Engineer: How does an antibody grip a site made mostly of loop, where leucines and prolines lie beside exposed backbone and acidic side chains?

Analyst: It has to cover nonpolar surface without stranding polar groups. That is the problem posed by this DUF2635 domain-containing protein from Gammaproteobacteria. All structures and outcomes here are computed, not measured.

Engineer: The target sequence is: MAEVFVKPAPGRFVRDPLTLAPLAAEGERKPRSSYWLKRLRDGDVIETDVKPKAPRARTGKETD

The starting antibody Fv is: VH: QVQLVQSGAEVKKPGSSVKVSCKASGGSFSKLLTSWVRQAPGQGLEYLGYILPAADGDNYNEKFKGRVTITADKSTSTAYMELSSLRSEDTAVYYCARQRTGDLGPLNAFAVWGQGTMVTVSS VL: DVVMTQSPLSLPVTLGQPASISCRSSQSLQNSRGYTFLNWFQQRPGQSPRRLIYKVSSRASGVPDRFSGSGSGTDFTLKISRVEAEDVGVYYCMQMRYYPPTFGQGTKLEIK

Folding the sequences together gives this model.
Amino acid sequence: MAEVFVKPAPGRFVRDPLTLAPLAAEGERKPRSSYWLKRLRDGDVIETDVKPKAPRARTGKETD
Amino acid sequence: QVQLVQSGAEVKKPGSSVKVSCKASGGSFSKLLTSWVRQAPGQGLEYLGYILPAADGDNYNEKFKGRVTITADKSTSTAYMELSSLRSEDTAVYYCARQRTGDLGPLNAFAVWGQGTMVTVSS
Amino acid sequence: DVVMTQSPLSLPVTLGQPASISCRSSQSLQNSRGYTFLNWFQQRPGQSPRRLIYKVSSRASGVPDRFSGSGSGTDFTLKISRVEAEDVGVYYCMQMRYYPPTFGQGTKLEIK
Repeated sequence: MAEVFVKPAPGRFVRDPLTLAPLAAEGERKPRSSYWLKRLRDGDVIETDVKPKAPRARTGKETD
Repeated sequence: QVQLVQSGAEVKKPGSSVKVSCKASGGSFSKLLTSWVRQAPGQGLEYLGYILPAADGDNYNEKFKGRVTITADKSTSTAYMELSSLRSEDTAVYYCARQRTGDLGPLNAFAVWGQGTMVTVSS
Repeated sequence: DVVMTQSPLSLPVTLGQPASISCRSSQSLQNSRGYTFLNWFQQRPGQSPRRLIYKVSSRASGVPDRFSGSGSGTDFTLKISRVEAEDVGVYYCMQMRYYPPTFGQGTKLEIK
């Protein structure tokens, strides 16, 4: 995959090195470049899929 | 005021490589991103990639993957673009472009352009 | 890659008359923070490109106020209120929201 979806880690301020625009809080698609991989490794950004996990269904008691 | 001065025109044979230089005047070279863009005769502009020397950050347009290498020499304030396995369709003017020192506003990356380097690939 | 489409590709204009160039992107250029990643460049004959407009409507330093930019999302316009002889050249829009940056095909402005 030539891209990653990344957002700023909590308390971190991150700019795109080409545009100098702040990275959106919910994340943006970025190239899998040395710059962005280093931000991931250093904990400045986190890789995410924008949507939260679906709630887990309760099992057993609710089905019967 | 930053100025970008590029190396001179080159004539190359197919299959060879070319390395174009872009020397920046003024300070802060290592902190500023340098981009490379080309323009075939009578055609539009095409982005090749960038180098950000201070962060060891580089990125290339996937179209040129494996053929383009962008580097920098901090001691001479010079960025380089090397294109290998040259073809006739690589004939173009190659430009470097850079963000302006001291302006931290978004969308500043193409504020300054070099004069261009004509590369001609012919048999 | 985001496709940038300009119209017209050739624009003959009478001196002193207005000119208008359209640029459309295949994807929205505005992010959730409200930044819109659309620039305009001018390339005079025999010269390097020169940044004209950034962030849709902000004029770069030294650009006359007869140049203005507008638009949002995917549709953008560059206007010249009164064309002067030094405005001859090719005009390009460019997006920077998605890597790699991509340019429109160019619009060649000529004095007729």

Numbering runs sequentially along each chain. What does light-chain R33N do in CDR-L1?

Analyst: It is computed to be favorable and becomes the current lead. Arginine lies along target Pro22, Leu23 and Ala24, hydrogen-bonding to the Leu23 backbone. Asparagine keeps Ala24 and bonds to the Pro22 backbone instead, so a compact amide may suit this loop better.

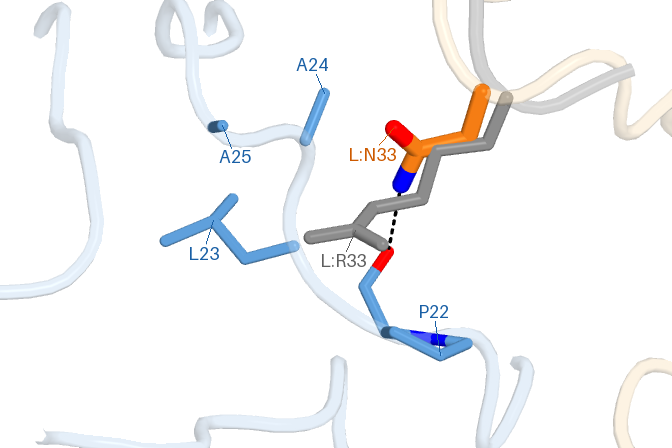
Light-chain R33N beside target Pro22 to Ala25, with the old side chain gray, the new orange and the target residues blue. Dashes in these pictures mark polar contacts in a single prediction; the text follows the consensus of the predictions, so the two can differ.

Engineer: And heavy-chain A55V, in CDR-H2?

Analyst: The calculation is indifferent, so alanine stays. Valine keeps target Tyr35, reaches Arg39 and adds a backbone hydrogen bond with Lys38, yet these extra contacts bring no predicted benefit.

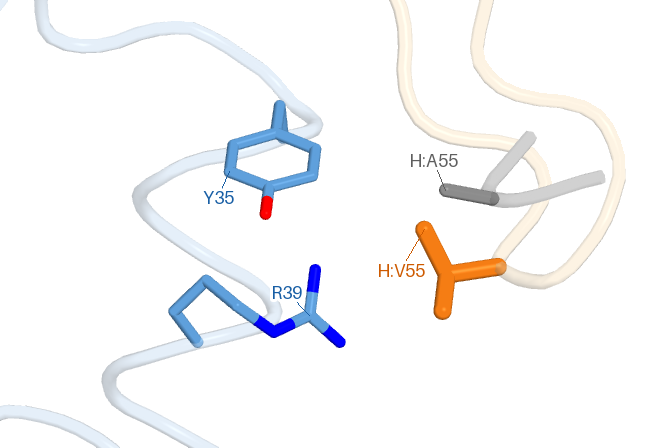
Heavy-chain A55V with target Tyr35 and Arg39.

Engineer: What about heavy-chain D56P with light-chain F37V?

Analyst: The calculation strongly disfavors the pair. Aspartate makes a backbone hydrogen bond with target Ser34, and phenylalanine covers Thr19 and Ala21. The variant cannot be placed reliably. Proline may distort CDR-H2, or valine may leave a gap, but their effects are inseparable here.

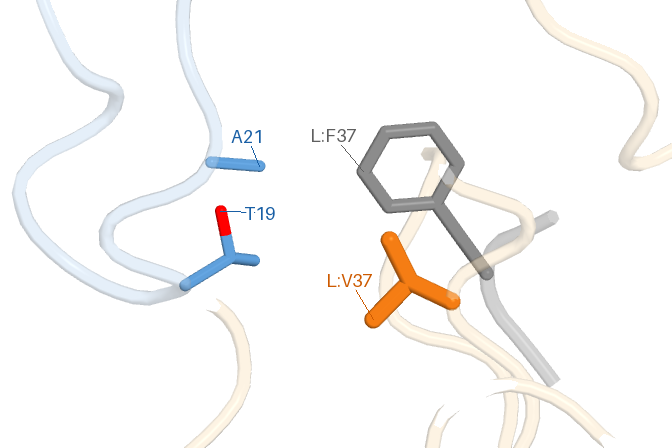
Light-chain F37V with target Thr19 and Ala21.

Engineer: How does light-chain N33V fare?

Analyst: It is computed to be unfavorable. Valine still meets target Ala24, but its hydrocarbon side chain cannot hydrogen-bond to the Pro22 backbone, which probably explains the cost. Asparagine stays.

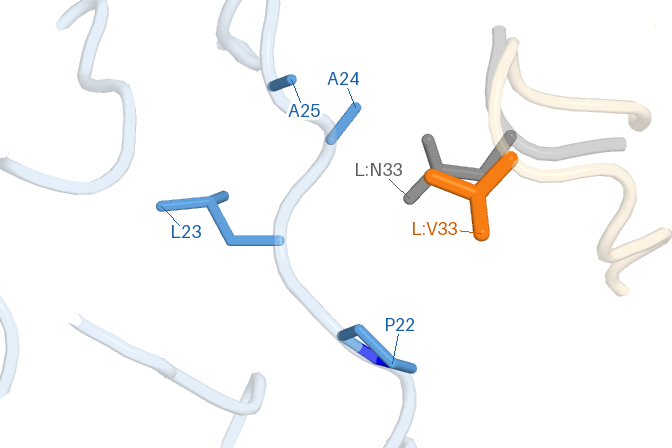
Light-chain N33V beside target Pro22 to Ala25.

Engineer: And light-chain P101A, in CDR-L3?

Analyst: This step is heavily disfavored by the calculation. Proline rests against target Leu18, whereas alanine yields no dependable binding arrangement. The ring may both supply nonpolar surface and hold the binder's loop in shape.

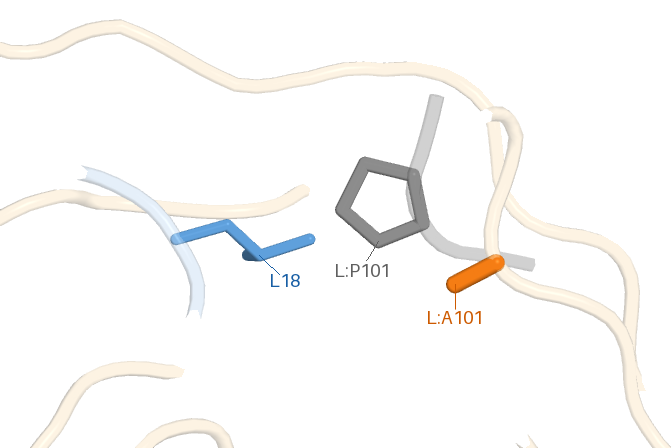
Light-chain P101A with target Leu18.

Engineer: What happens with light-chain F37Y, in CDR-L1?

Analyst: The calculation favors it, and it joins the current lead. Both rings cover target Thr19 and Ala21, while heavy-chain Leu104 gains a backbone hydrogen bond with target Arg15. The added hydroxyl has no evident partner, so the benefit may be indirect.

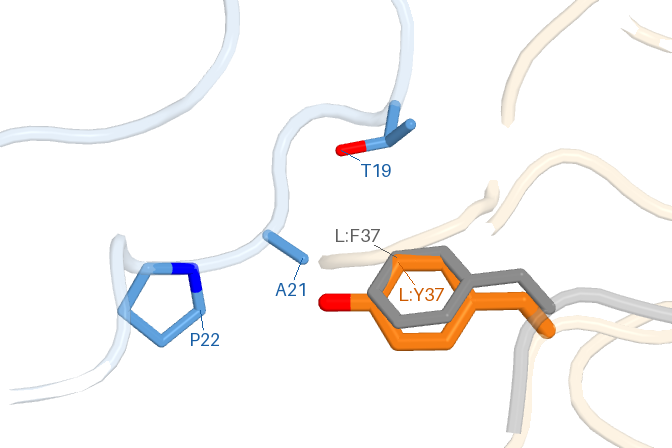
Light-chain F37Y with target Thr19, Ala21 and Pro22.

Engineer: And heavy-chain L107V, in CDR-H3?

Analyst: It is computed to be very unfavorable. Leucine sits against target Thr19, and their backbones share a hydrogen bond. Valine only grazes Thr19 and Leu20, and heavy-chain contacts with target Arg15, Ala21 and Ser34 disappear. A shorter side chain that branches near the backbone probably unseats the loop.

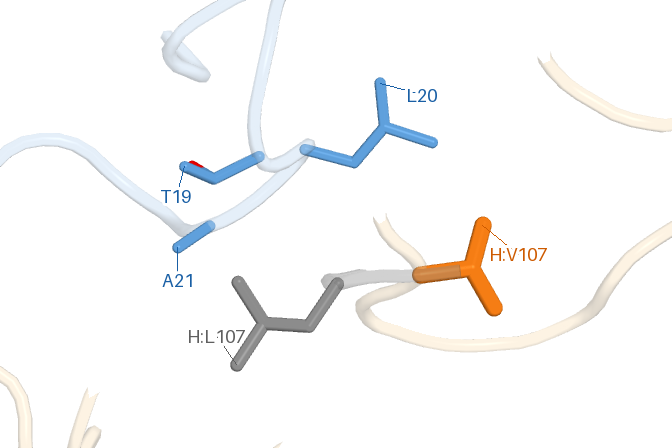
Heavy-chain L107V with target Thr19, Leu20 and Ala21.

Engineer: What comes of light-chain N31H and S32K together?

Analyst: They are strongly disfavored by the calculation. In the current lead, Asn31 hydrogen-bonds to target Glu28 and Ser32 to target Glu26. Lysine makes a salt bridge with Glu26, but histidine hardly reaches Glu28 and the binder shifts. Charge pairing does not rescue this variant, though neither mutation can be blamed alone.

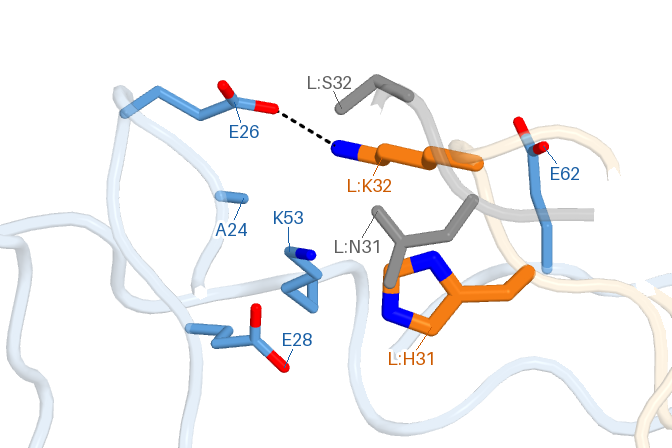
Light-chain N31H and S32K with target residues including Glu26 and Glu28.

Engineer: How about heavy-chain L33P, in CDR-H1?

Analyst: That mutation is computed to be favorable and is carried forward. Leucine contacts target Pro17 and Leu18. Proline keeps only Leu18, while heavy-chain Tyr50 and Leu52 take up Pro17. A compact ring may let these neighbors settle closer, outweighing lost hydrogen bonds to target Ser34 and Pro17 and a lost Tyr35 contact.

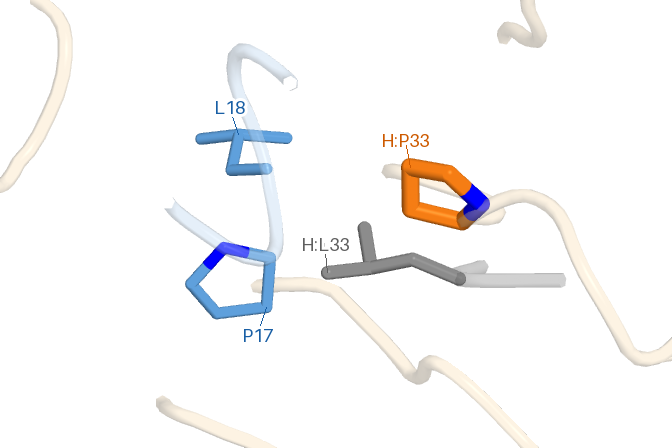
Heavy-chain L33P with target Pro17 and Leu18.

Engineer: What if heavy-chain A55V comes with heavy-chain D58I?

Analyst: The calculation favors the combination, making it the current lead. Valine meets target Tyr35 as alanine does, and position 58 goes from skimming target Ser34 to skimming Ser33. These contacts do not explain the gain. A55V alone is neutral in an earlier background, which hints at D58I or the pairing without settling it.

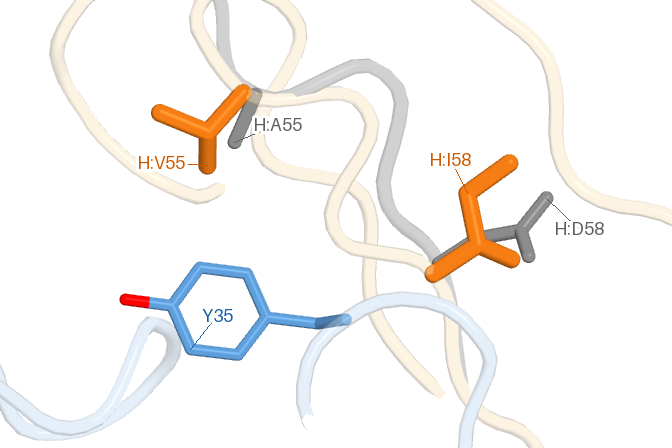
Heavy-chain A55V and D58I with target Tyr35, the old binder laid onto the new pose.

Engineer: And light-chain N33D with light-chain Y99F?

Analyst: This pair is computed to be highly unfavorable. Position 33 trades its bond to target Pro22 for a backbone hydrogen bond with target Arg58, and position 99 keeps target Leu18 but loses Pro31. The binder moves, pulling light-chain Tyr37 off target Thr19 and Ala21. Aspartate lacks asparagine's side-chain donor, which may matter, but so may the missing hydroxyl.

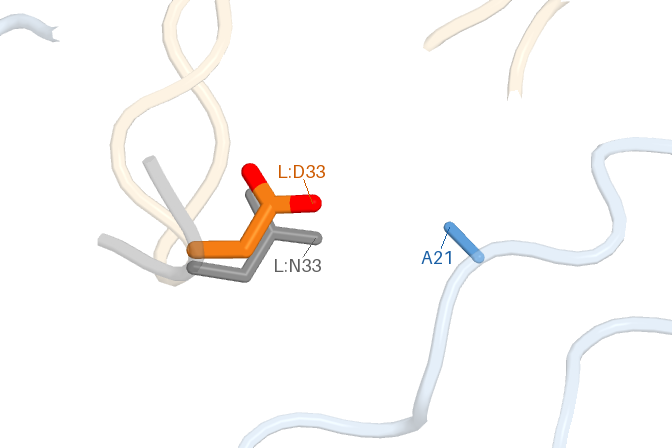
Light-chain N33D with target Ala21, the old binder laid onto the new pose.

Engineer: What do heavy-chain Y50K and L107S do?

Analyst: The calculation disfavors them sharply. Tyrosine covers target Pro17 and Leu18, and leucine holds Thr19. The variant has no trustworthy placement. Charged or small polar groups probably replace that nonpolar surface poorly, although each mutation's share is unknown.

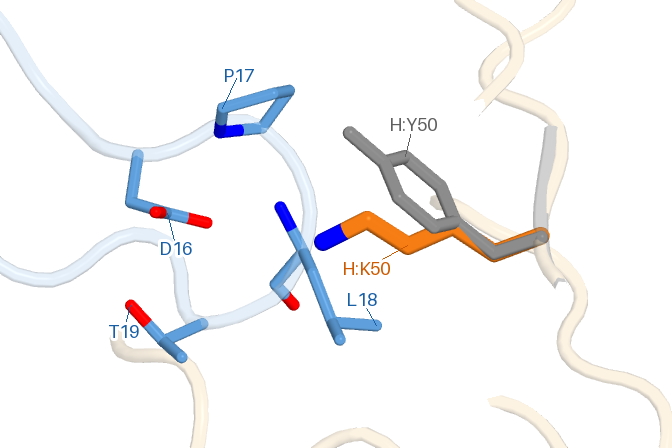
Heavy-chain Y50K beside target Asp16 to Thr19, the variant laid onto the earlier design's pose.

Engineer: And heavy-chain P33M?

Analyst: It is computed to be strongly unfavorable. Both residues touch target Leu18, so the contacts offer no explanation. Since proline also outranks leucine, its compactness or backbone constraint may be what counts.

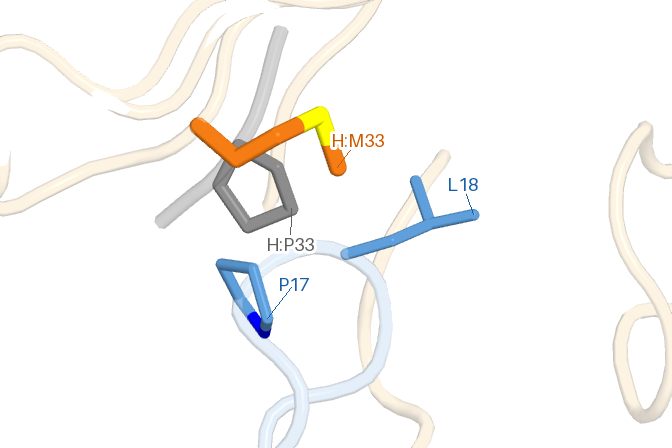
Heavy-chain P33M with target Pro17 and Leu18.

Engineer: How does heavy-chain D56S compare?

Analyst: It is computed to be about neutral, and aspartate stays. Either residue merely brushes target Ser34, suggesting that the charge matters little in the current lead.

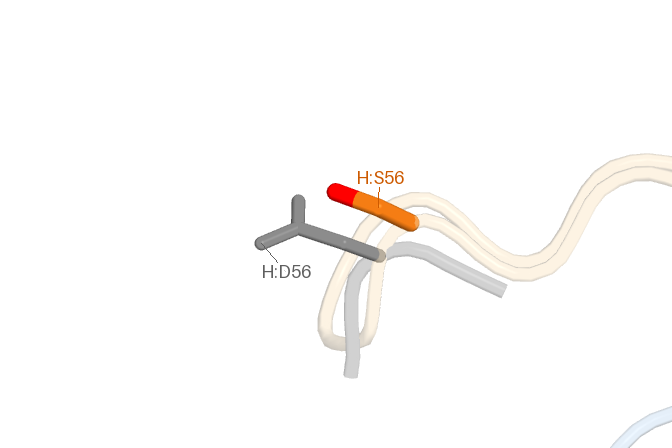
Heavy-chain D56S, with no target residue close enough to draw.

Engineer: What about light-chain Y37L?

Analyst: The calculation disfavors it. Tyrosine spans target Thr19 and Ala21, whereas leucine reaches only Thr19, and heavy-chain Leu107 loses its packing there. A broad aromatic ring seems better shaped to bridge the two.

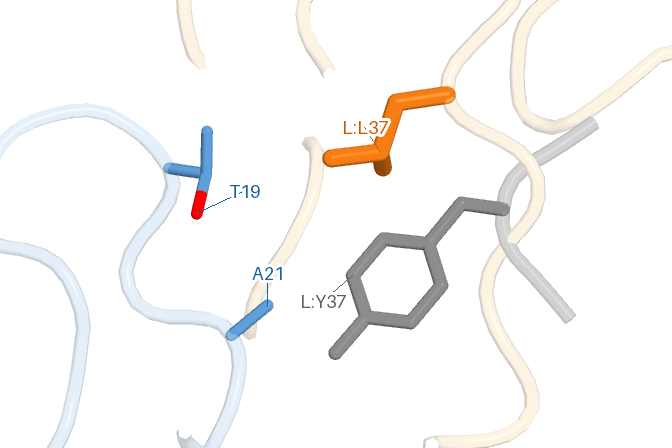
Light-chain Y37L with target Thr19 and Ala21.

Engineer: And heavy-chain Y50L with heavy-chain L104W?

Analyst: The step is computed to be unfavorable. Leucine retains tyrosine's contacts with target Pro17 and Leu18, and tryptophan lies against Arg15 and Leu20, which its predecessor only grazes. However, the binder shifts and heavy-chain Asn59 loses target Pro31. The rearrangement may outweigh the added packing, and either mutation could drive it.

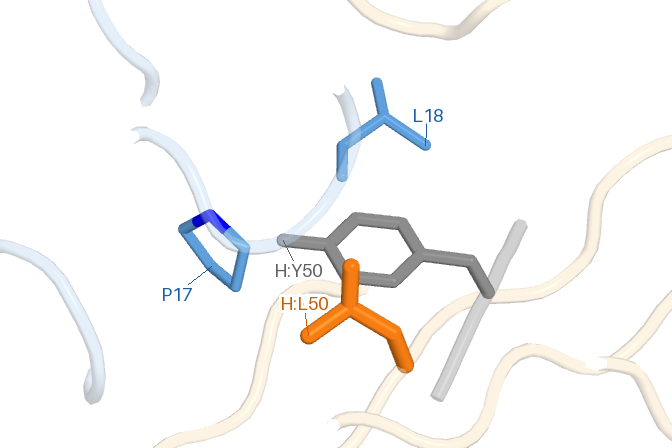
Heavy-chain Y50L with target Pro17 and Leu18.

Engineer: What does heavy-chain L32I do in CDR-H1?

Analyst: The computed outcome is essentially unchanged, so leucine remains. It scarcely reaches target Leu20, and isoleucine makes no consistent contact, as expected of a peripheral position.

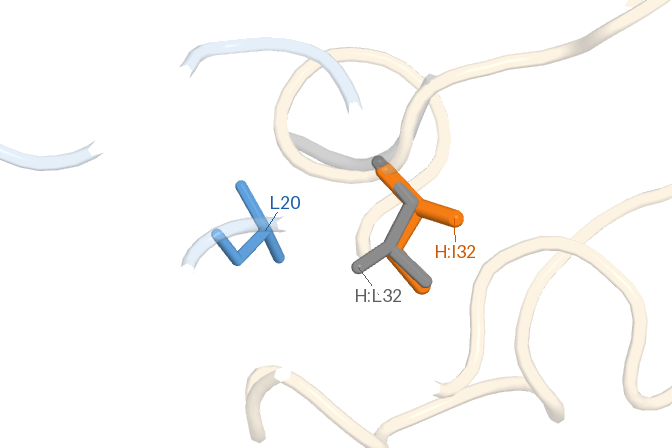
Heavy-chain L32I with target Leu20.

Engineer: Which design ranks highest overall?

Analyst: The one carrying light-chain N33 and Y37 from R33N and F37Y, together with heavy-chain L33P, A55V and D58I. The calculation favors it greatly over the start, and its interface is predicted with confidence.

Its sequence is: VH: QVQLVQSGAEVKKPGSSVKVSCKASGGSFSKLPTSWVRQAPGQGLEYLGYILPAVDGINYNEKFKGRVTITADKSTSTAYMELSSLRSEDTAVYYCARQRTGDLGPLNAFAVWGQGTMVTVSS VL: DVVMTQSPLSLPVTLGQPASISCRSSQSLQNSNGYTYLNWFQQRPGQSPRRLIYKVSSRASGVPDRFSGSGSGTDFTLKISRVEAEDVGVYYCMQMRYYPPTFGQGTKLEIK

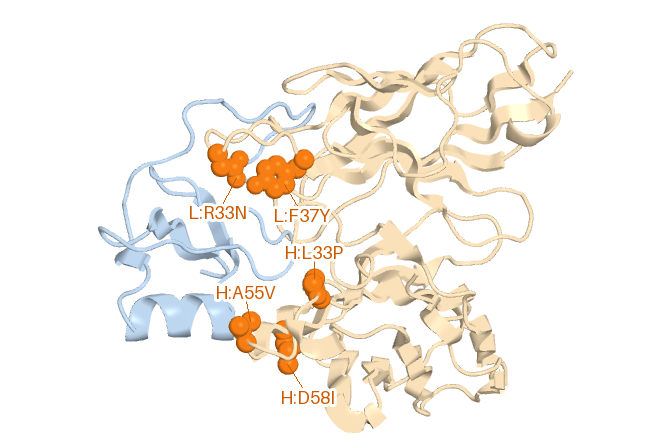
The whole final complex, with the target pale blue, the binder pale orange and side chains that differ from the start as orange spheres.

Engineer: So what does this target want from a binder?

Analyst: The predictions favor a fitted, largely nonpolar surface around target Pro17 to Pro22. Heavy-chain Pro33, Tyr50 and Leu52, with light-chain Tyr99 and Pro101, surround target Pro17 and Leu18. Heavy-chain Leu107 pairs its backbone with target Thr19, while an aromatic ring at light-chain 37, preferably tyrosine, spans Thr19 and Ala21.

At the polar edge, they favor small, neutral hydrogen-bond donors: light-chain Asn31, Ser32 and Asn33, facing target Glu28, Glu26 and the Pro22 backbone respectively. Heavy-chain 32 tolerates isoleucine, and heavy-chain 56 serine.

They argue against replacing either of those binder prolines, shortening heavy-chain Leu107, or removing the ring at light-chain 37 or the donor at light-chain 33. New charges also look risky, although that evidence comes only from paired mutations.